Target, Cupin type-2 domain-containing protein from Novosphingobium endophyticum: MPRSDALDFPRGGIQARYIELPKDELLAVYLQQGIPGHDAQGFHRTGTLDLVLLLEGRLRLLLDEGEVVLEPGDVVVQRDTNHAWRAGDDPARCFVVVSRPEDLP

Starting nanobody binder, numbered sequentially along its chain: QVQLVESGGGLVRTGGSLRLSCAASGSLNRLLEFKWYRQAPGLQREWIATIVTKTYQKYASSVEGRFTGSRENEETVYLYLNNLEPEDTAVYYCEVSEFMSIDSYWGQGTQVTVSS

Here is the predicted structure of the unmutated complex.
């Protein structure tokens, strides 16, 4: 989940929301425009603990070393890693819970 | 909160042209996807164009070659409607979505009427 200046909840707080990750073709267009906090391949760190439930689509989580493939119903817990998402040919929809613990950098 | 203003509709004769505009304001991340839809009387709303950048645009087959979008800036798109036919008569709507949001925002629509 990208961070933006609009993510504005205090440390120790929790935020939950639905998101849609764009298909790869559209993601490439946004990356070319520049997504705040992301490198050119879409890798970013959020300073958060994220629980990501995949609801629809297929999703690849890219890490510095390796990747994980998610199918609908899968849950991943993201502990402030450098990571990127790839939805492939179709958008992916997720439910995410984001926490900003006080002890993360 | 994103707010939308559509404009540019009107009455035009067959073969004529119009320029519709859609202006969005209040987006926090400014990574916007604009879509155009239309709804003719008695029909379901149909997608006709997606405009993301000056070079990333998609069109429905029914309007490709006749309708051309342009991204004026981060907040404004135009849709140029050329070689209009009576079948293009509809209310035209703009929808905008922010990057990664499941929410989208709609204008109130602008009427295009094509007379023979």
């Amino acid at each position: 989940m990208p961070r933006s200046d609009a993510l504005d909840f205090p440390r120790g707080g929790i935020q939950a929301r639905y998101i849609e990750l764009p298909k790869d073709e559209l993601l490439a267009v946004y990356l070319q425009q520049g997504i705040p906090g992301h490198d050119a391949q879409g890798f970013h760190r959020t300073g958060t603990l994220d629980l990501v439930l995949l609801l629809e689509g297929r999703l690849r989580l890219l890490l510095d070393e390796g990747e994980v493939v998610l199918e609908p119903g899968d849950v991943v817990v993201q502990r402030d890693t450098n990571h990127a998402w790839r939805a492939g040919d179709d958008p992916a929809r997720c439910f995410v819970v984001v926490s900003r613990p006080e002890d993360l950098p | 909160q994103v707010q939308l203003v559509e404009s540019g509709g009107g009455l035009v004769r067959t073969g004529g042209s119009l320029r519709l505009s859609c202006a969005a304001s209040g987006s926090l991340n400014r990574l916007l996807e604009f879509k155009w839809y239309r709804q003719a009387p008695g029909l379901q709303r149909e997608w006709i164009a997606t405009i993301v950048t000056k070079t990333y645009q998609k069109y429905a087959s029914s309007v490709e070659g006749r309708f051309t979008g342009s991204r004026e800036n981060e907040e404004t798109v135009y849709l140029y409607l050329n070689n209009l036919e009576p079948e293009d008569t509809a209310v035209y709507y703009c929808e905008v979505s922010e990057f990664m949001s499941i929410d989208s925002y709609w204008g109130q629509g602008t009427q295009v009427t094509v007379s023979s």

All structures and binding effects were computed rather than measured, and could be mistaken.

## Mutant 1

The binder took F to Y at position 99 and M to L at position 100, both in CDR3. Predicted binding was better, making this the running best. Y99 still lay against target P22, Y30 and I35, but left L27. L100 kept the backbone hydrogen bond to target E20 and the contact with L21. Binder Y56 gained a hydrogen bond to target E25. Neither edit could be credited alone.

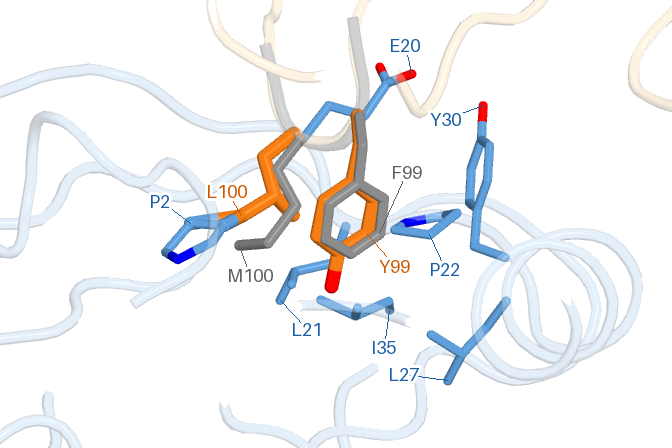
F to Y at 99 and M to L at 100 (old side chains gray, new orange), near target E20, L21, P22 and Y30 (blue). In every panel, a dashed line is a polar contact in that particular model; the text counts only contacts that most of the models share.

## Mutant 2

The edits were Y to H at position 56 in CDR2 and Y to S at position 99. The expected effect on affinity was strongly detrimental. No reliable pose emerged. Y56 had rested on target E25 and V29, and Y99 on a largely nonpolar patch, which smaller polar residues probably covered poorly.

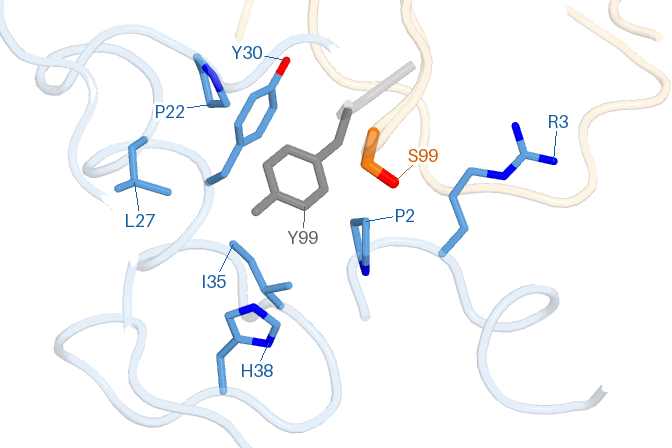
Y to S at 99, overlaid on the earlier pose, near target P22, Y30 and I35.

## Mutant 3

With L to I at position 28 and L to Y at position 31, both in CDR1, predicted affinity stayed about level. Position 28 lost only a glancing contact. Y31 kept target Y30, Q33 and I35 and hydrogen-bonded to the G34 backbone. Binder V52 shifted from target V29 to Y30, and binder T53 left Q33, perhaps offsetting that gain.

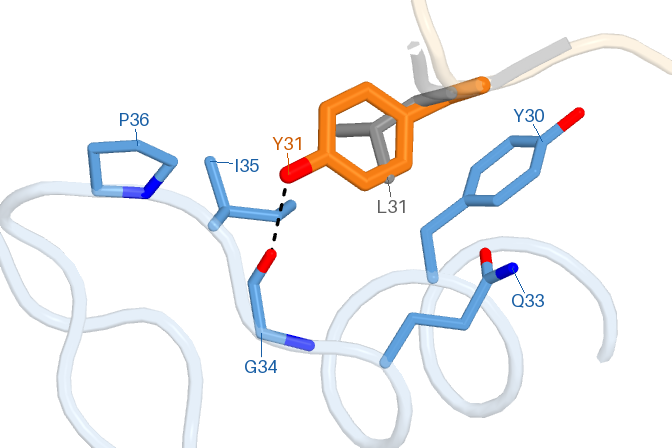
L to Y at 31, near target Y30, Q33, G34 and I35.

## Mutant 4

For E to D at position 33 in CDR1, the computed verdict was strongly detrimental. Both acids only grazed target L26 and Y30, while binder L31 lost target Q33. The shorter side chain may have disturbed the loop, but the contacts hardly explained so large a drop.

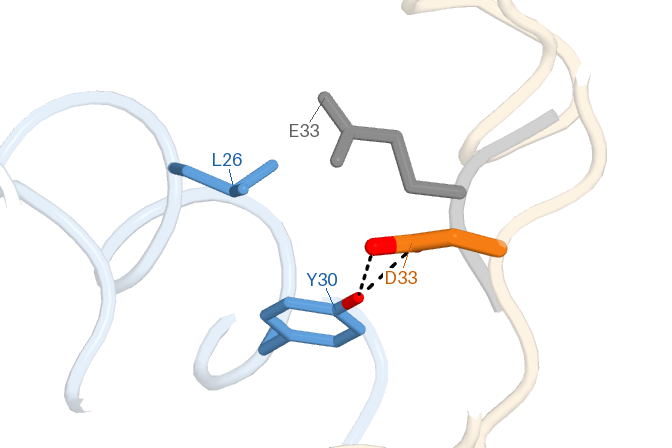
E to D at 33, near target L26 and Y30.

## Mutant 5

This mutant carried L to F at positions 28 and 100. Its predicted binding was far worse, without a dependable pose. Binder L28 had only brushed target D5, whereas L100 had sat against the target strand at E20 and L21. A rigid ring may have crowded that backbone pairing, though either edit could have been responsible.

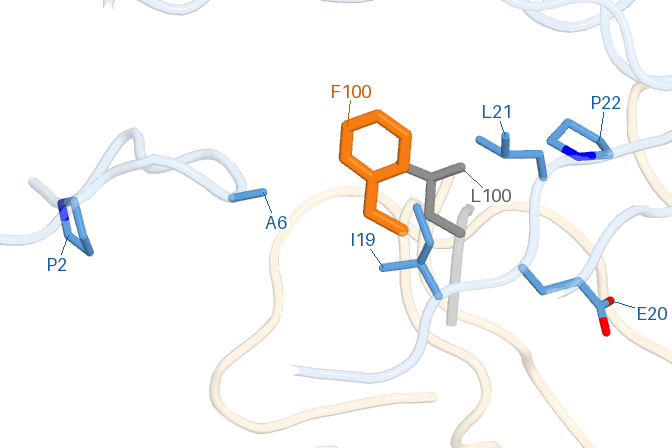
L to F at 100, near target I19, E20 and L21.

## Mutant 6

The edits were N to Q at position 29 in CDR1 and L to I at position 100. The modelled effect on affinity was detrimental. Binder position 29 lost a faint contact with target R3. I100 preserved the bond to target E20 but exchanged L21 for I19. Branching beside the backbone may have fitted less well, although that edit was not isolated.

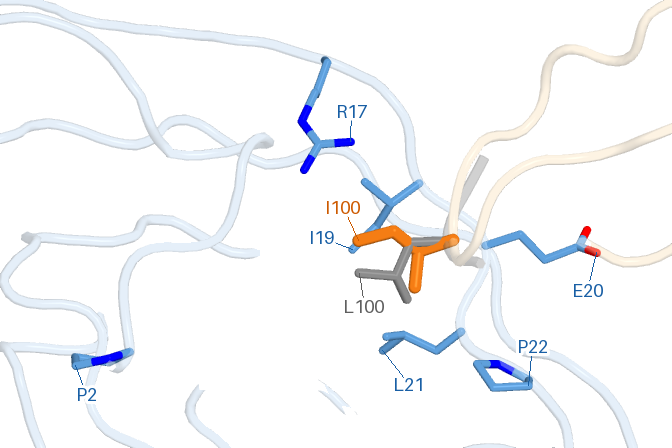
L to I at 100, near target I19, E20 and L21.

## Mutant 7

With T to S at position 53 in CDR2 and L to M at position 100, expected affinity changed little. S53 loosened its contact with target Q33, and binder Y56 lost its hydrogen bond to E25. M100 kept target E20 and L21 and added I19, suggesting that this site accepted flexible methionine as well as leucine.

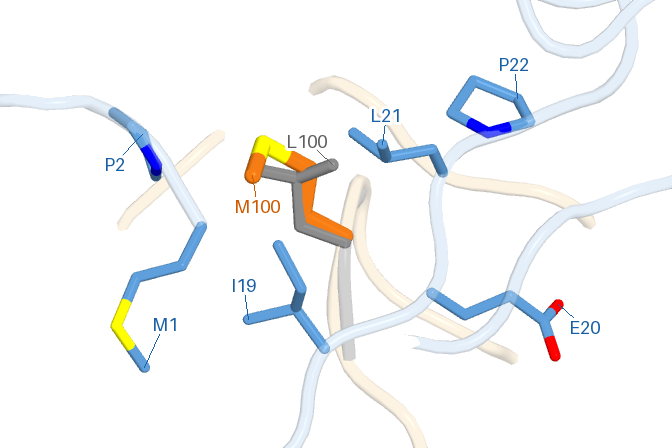
L to M at 100, near target I19, E20 and L21.

## Mutant 8

For S to K at position 97 in CDR3, the predicted verdict was beneficial, and this became the running best. Serine had made no lasting target contact. The longer, positively charged lysine formed a salt bridge with target E20, the likely source of the gain. E20 was now held through both side chain and backbone.

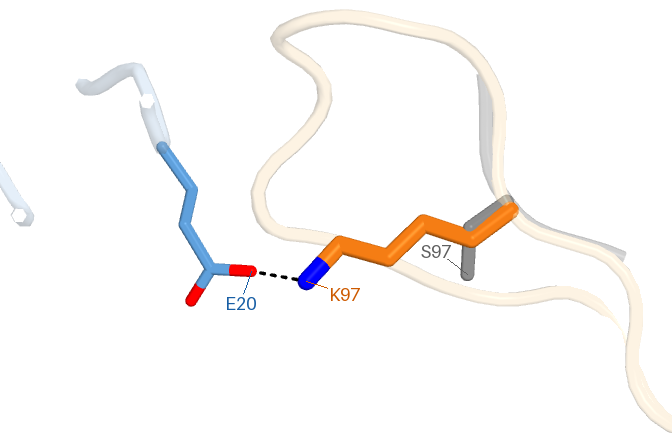
S to K at 97, near target E20.

## Mutant 9

E to D at position 33 was tried again, now alongside K97. Predicted binding was worse than for the running best. The light contacts with target L26 and Y30 persisted and offered no explanation. Still, two backgrounds had now favored the longer acid.

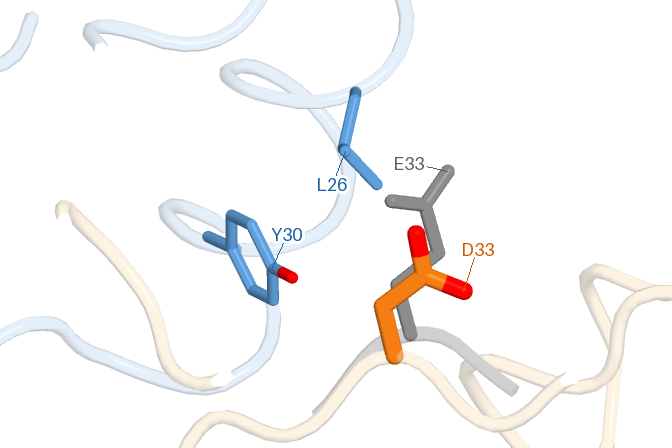
E to D at 33, near target L26 and Y30.

## Mutant 10

Next came S to T at position 104 in CDR3. No real effect on affinity was expected. Neither residue engaged the target consistently, so the added methyl group presumably had nothing to bury against.

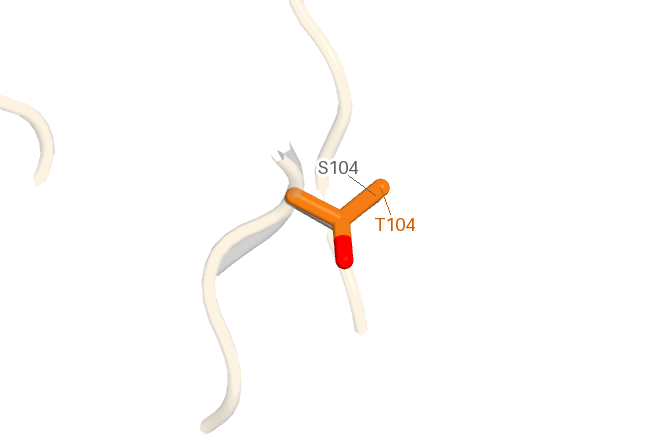
S to T at 104, with no target residue close enough to draw.

## Mutant 11

With R to M at position 30 in CDR1 and I to F at position 102 in CDR3, computed affinity held roughly steady. Binder R30 had skimmed target Q33, while M30 leaned on R3. F102 kept target Y18 and R93, added I19 and E20, and made a backbone hydrogen bond to R93. The broader contact brought no evident net benefit.

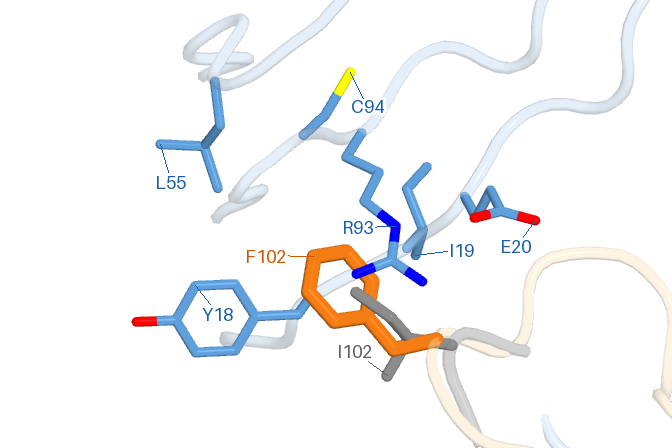
I to F at 102, near target Y18, I19, E20 and R93.

## Mutant 12

For L to F at position 31, the predicted verdict was inconsequential. The ring retained leucine's partners and extended to target G34 and P36, and binder E33 gained a backbone hydrogen bond to target Y30. As with tyrosine, however, binder V52 and T53 lost target V29 and Q33. Bulk here seemed to trade CDR2 contacts for CDR1 contacts.

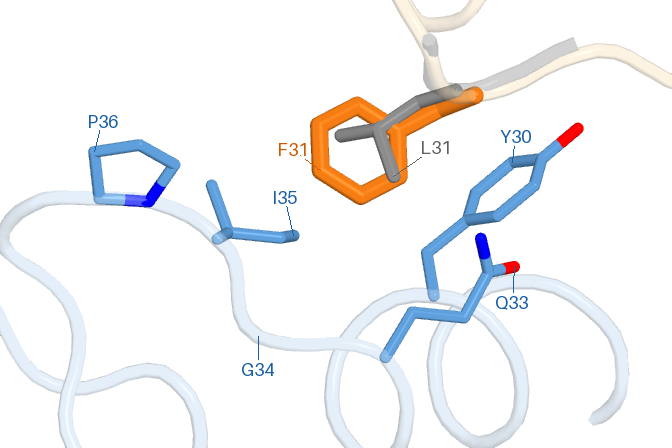
L to F at 31, near target Y30, Q33, G34, I35 and P36.

## Mutant 13

This mutant combined T to A at position 53 and T to S at position 55, both in CDR2. Predicted binding was better, and it became the running best. A53 eased off target Q33, while the previously uninvolved position 55 now brushed V29 and Q32. Binder Y56 gained target L26, and V52 lost V29. Smaller residues may have let the loop settle differently, but mutant 7 had shown the same Y56 and V52 shifts without improving, so the cause remained unclear.

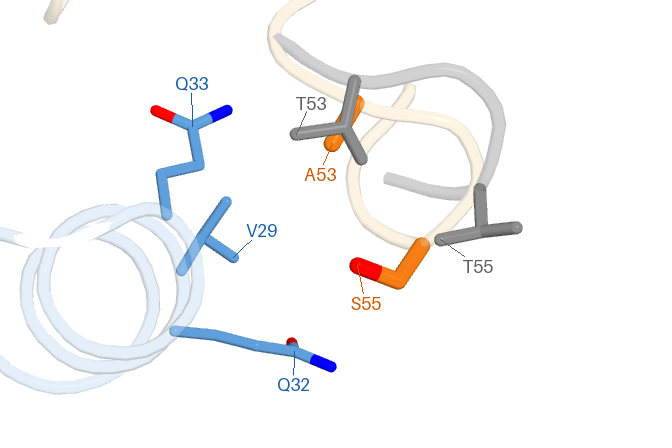
T to A at 53 and T to S at 55, near target V29, Q32 and Q33.

## Mutant 14

The edit was R to Q at position 30. Its modelled effect on affinity was negligible. Both residues merely skirted target Q33, so the positive charge appeared dispensable.

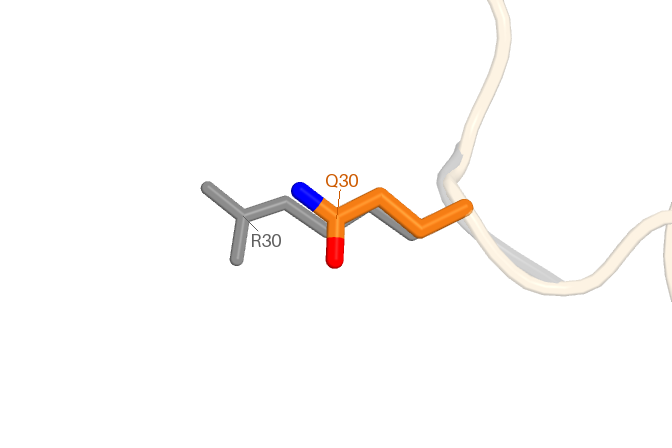
R to Q at 30, with no target residue close enough to draw.

## Mutant 15

With Y to G at position 56 and Y to R at position 99, predicted affinity fell sharply. No trustworthy pose remained. Glycine removed the ring covering target E25, L26 and V29, while arginine brought charge to the patch of P22, Y30 and I35. As in mutant 2, both tyrosines went together, leaving their separate importance unknown.

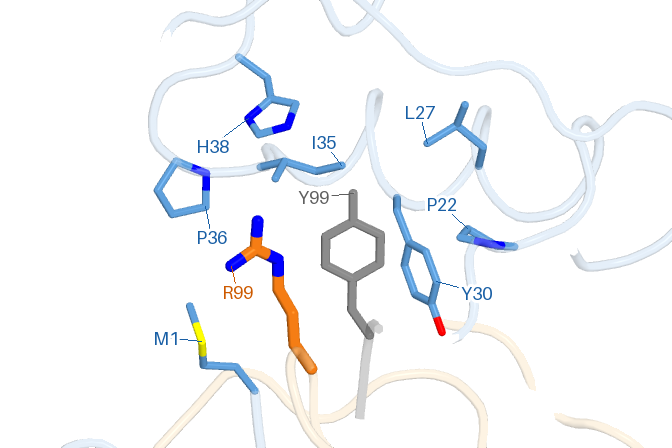
Y to R at 99, overlaid on the earlier pose, near target P22, Y30 and I35.

## Mutant 16

For L to Y at position 32 in CDR1 and K to L at position 58 in CDR2, the computed verdict was detrimental. Position 32 remained marginal to target Y30. Uncharged L58 gave up the salt bridge with target E25, the likelier cause, though it was not tested alone.

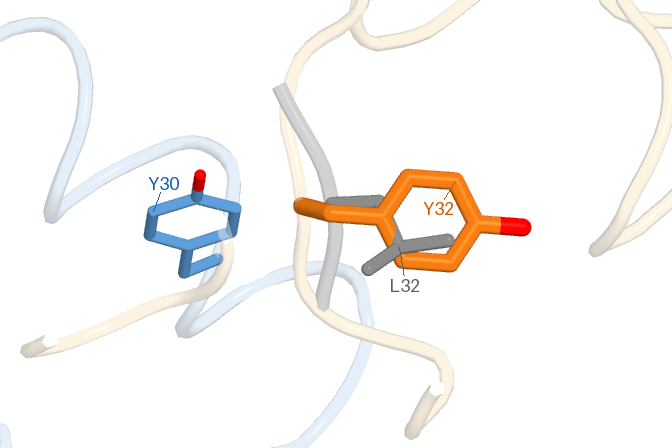
L to Y at 32, near target Y30.

## What the predictions favored

Mutant 13 was the overall best: QVQLVESGGGLVRTGGSLRLSCAASGSLNRLLEFKWYRQAPGLQREWIATIVAKSYQKYASSVEGRFTGSRENEETVYLYLNNLEPEDTAVYYCEVKEYLSIDSYWGQGTQVTVSS

It carried A53, S55, K97, Y99 and L100, had a confidently modelled interface, and was predicted to bind far better than the start.

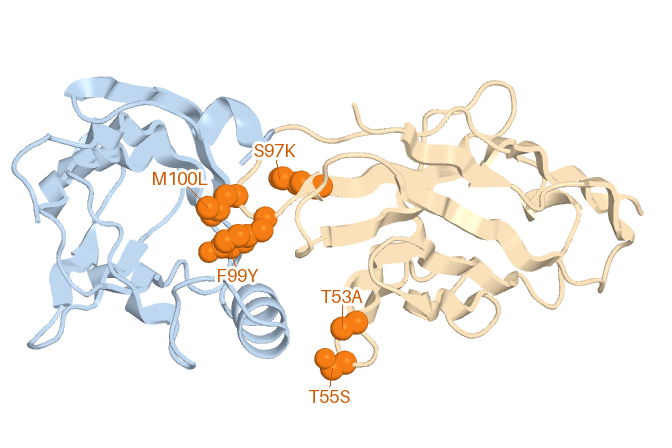
The final complex, target pale blue and binder pale orange, with changed side chains as orange spheres.

The predictions favored lysines at binder positions 58 and 97, paired with target E25 and E20. They favored aromatic cover from binder Y56 on helical E25, L26 and V29, and from Y99 on P22, Y30 and I35. Along the target strand from Y18 to L21, they favored leucine or methionine at 100, backbone-bonded to E20, and a hydrophobic residue at 102. Binder L31 sufficed for target Y30, Q33 and I35, with V52 on L26 and small residues at 53 and 55.

Extra bulk at 31 or 102 offered no predicted advantage. The clearest things to avoid were aspartate at binder position 33 and replacing both interface tyrosines. Paired edits also cautioned against phenylalanine or isoleucine at 100 and against losing the charge at 58.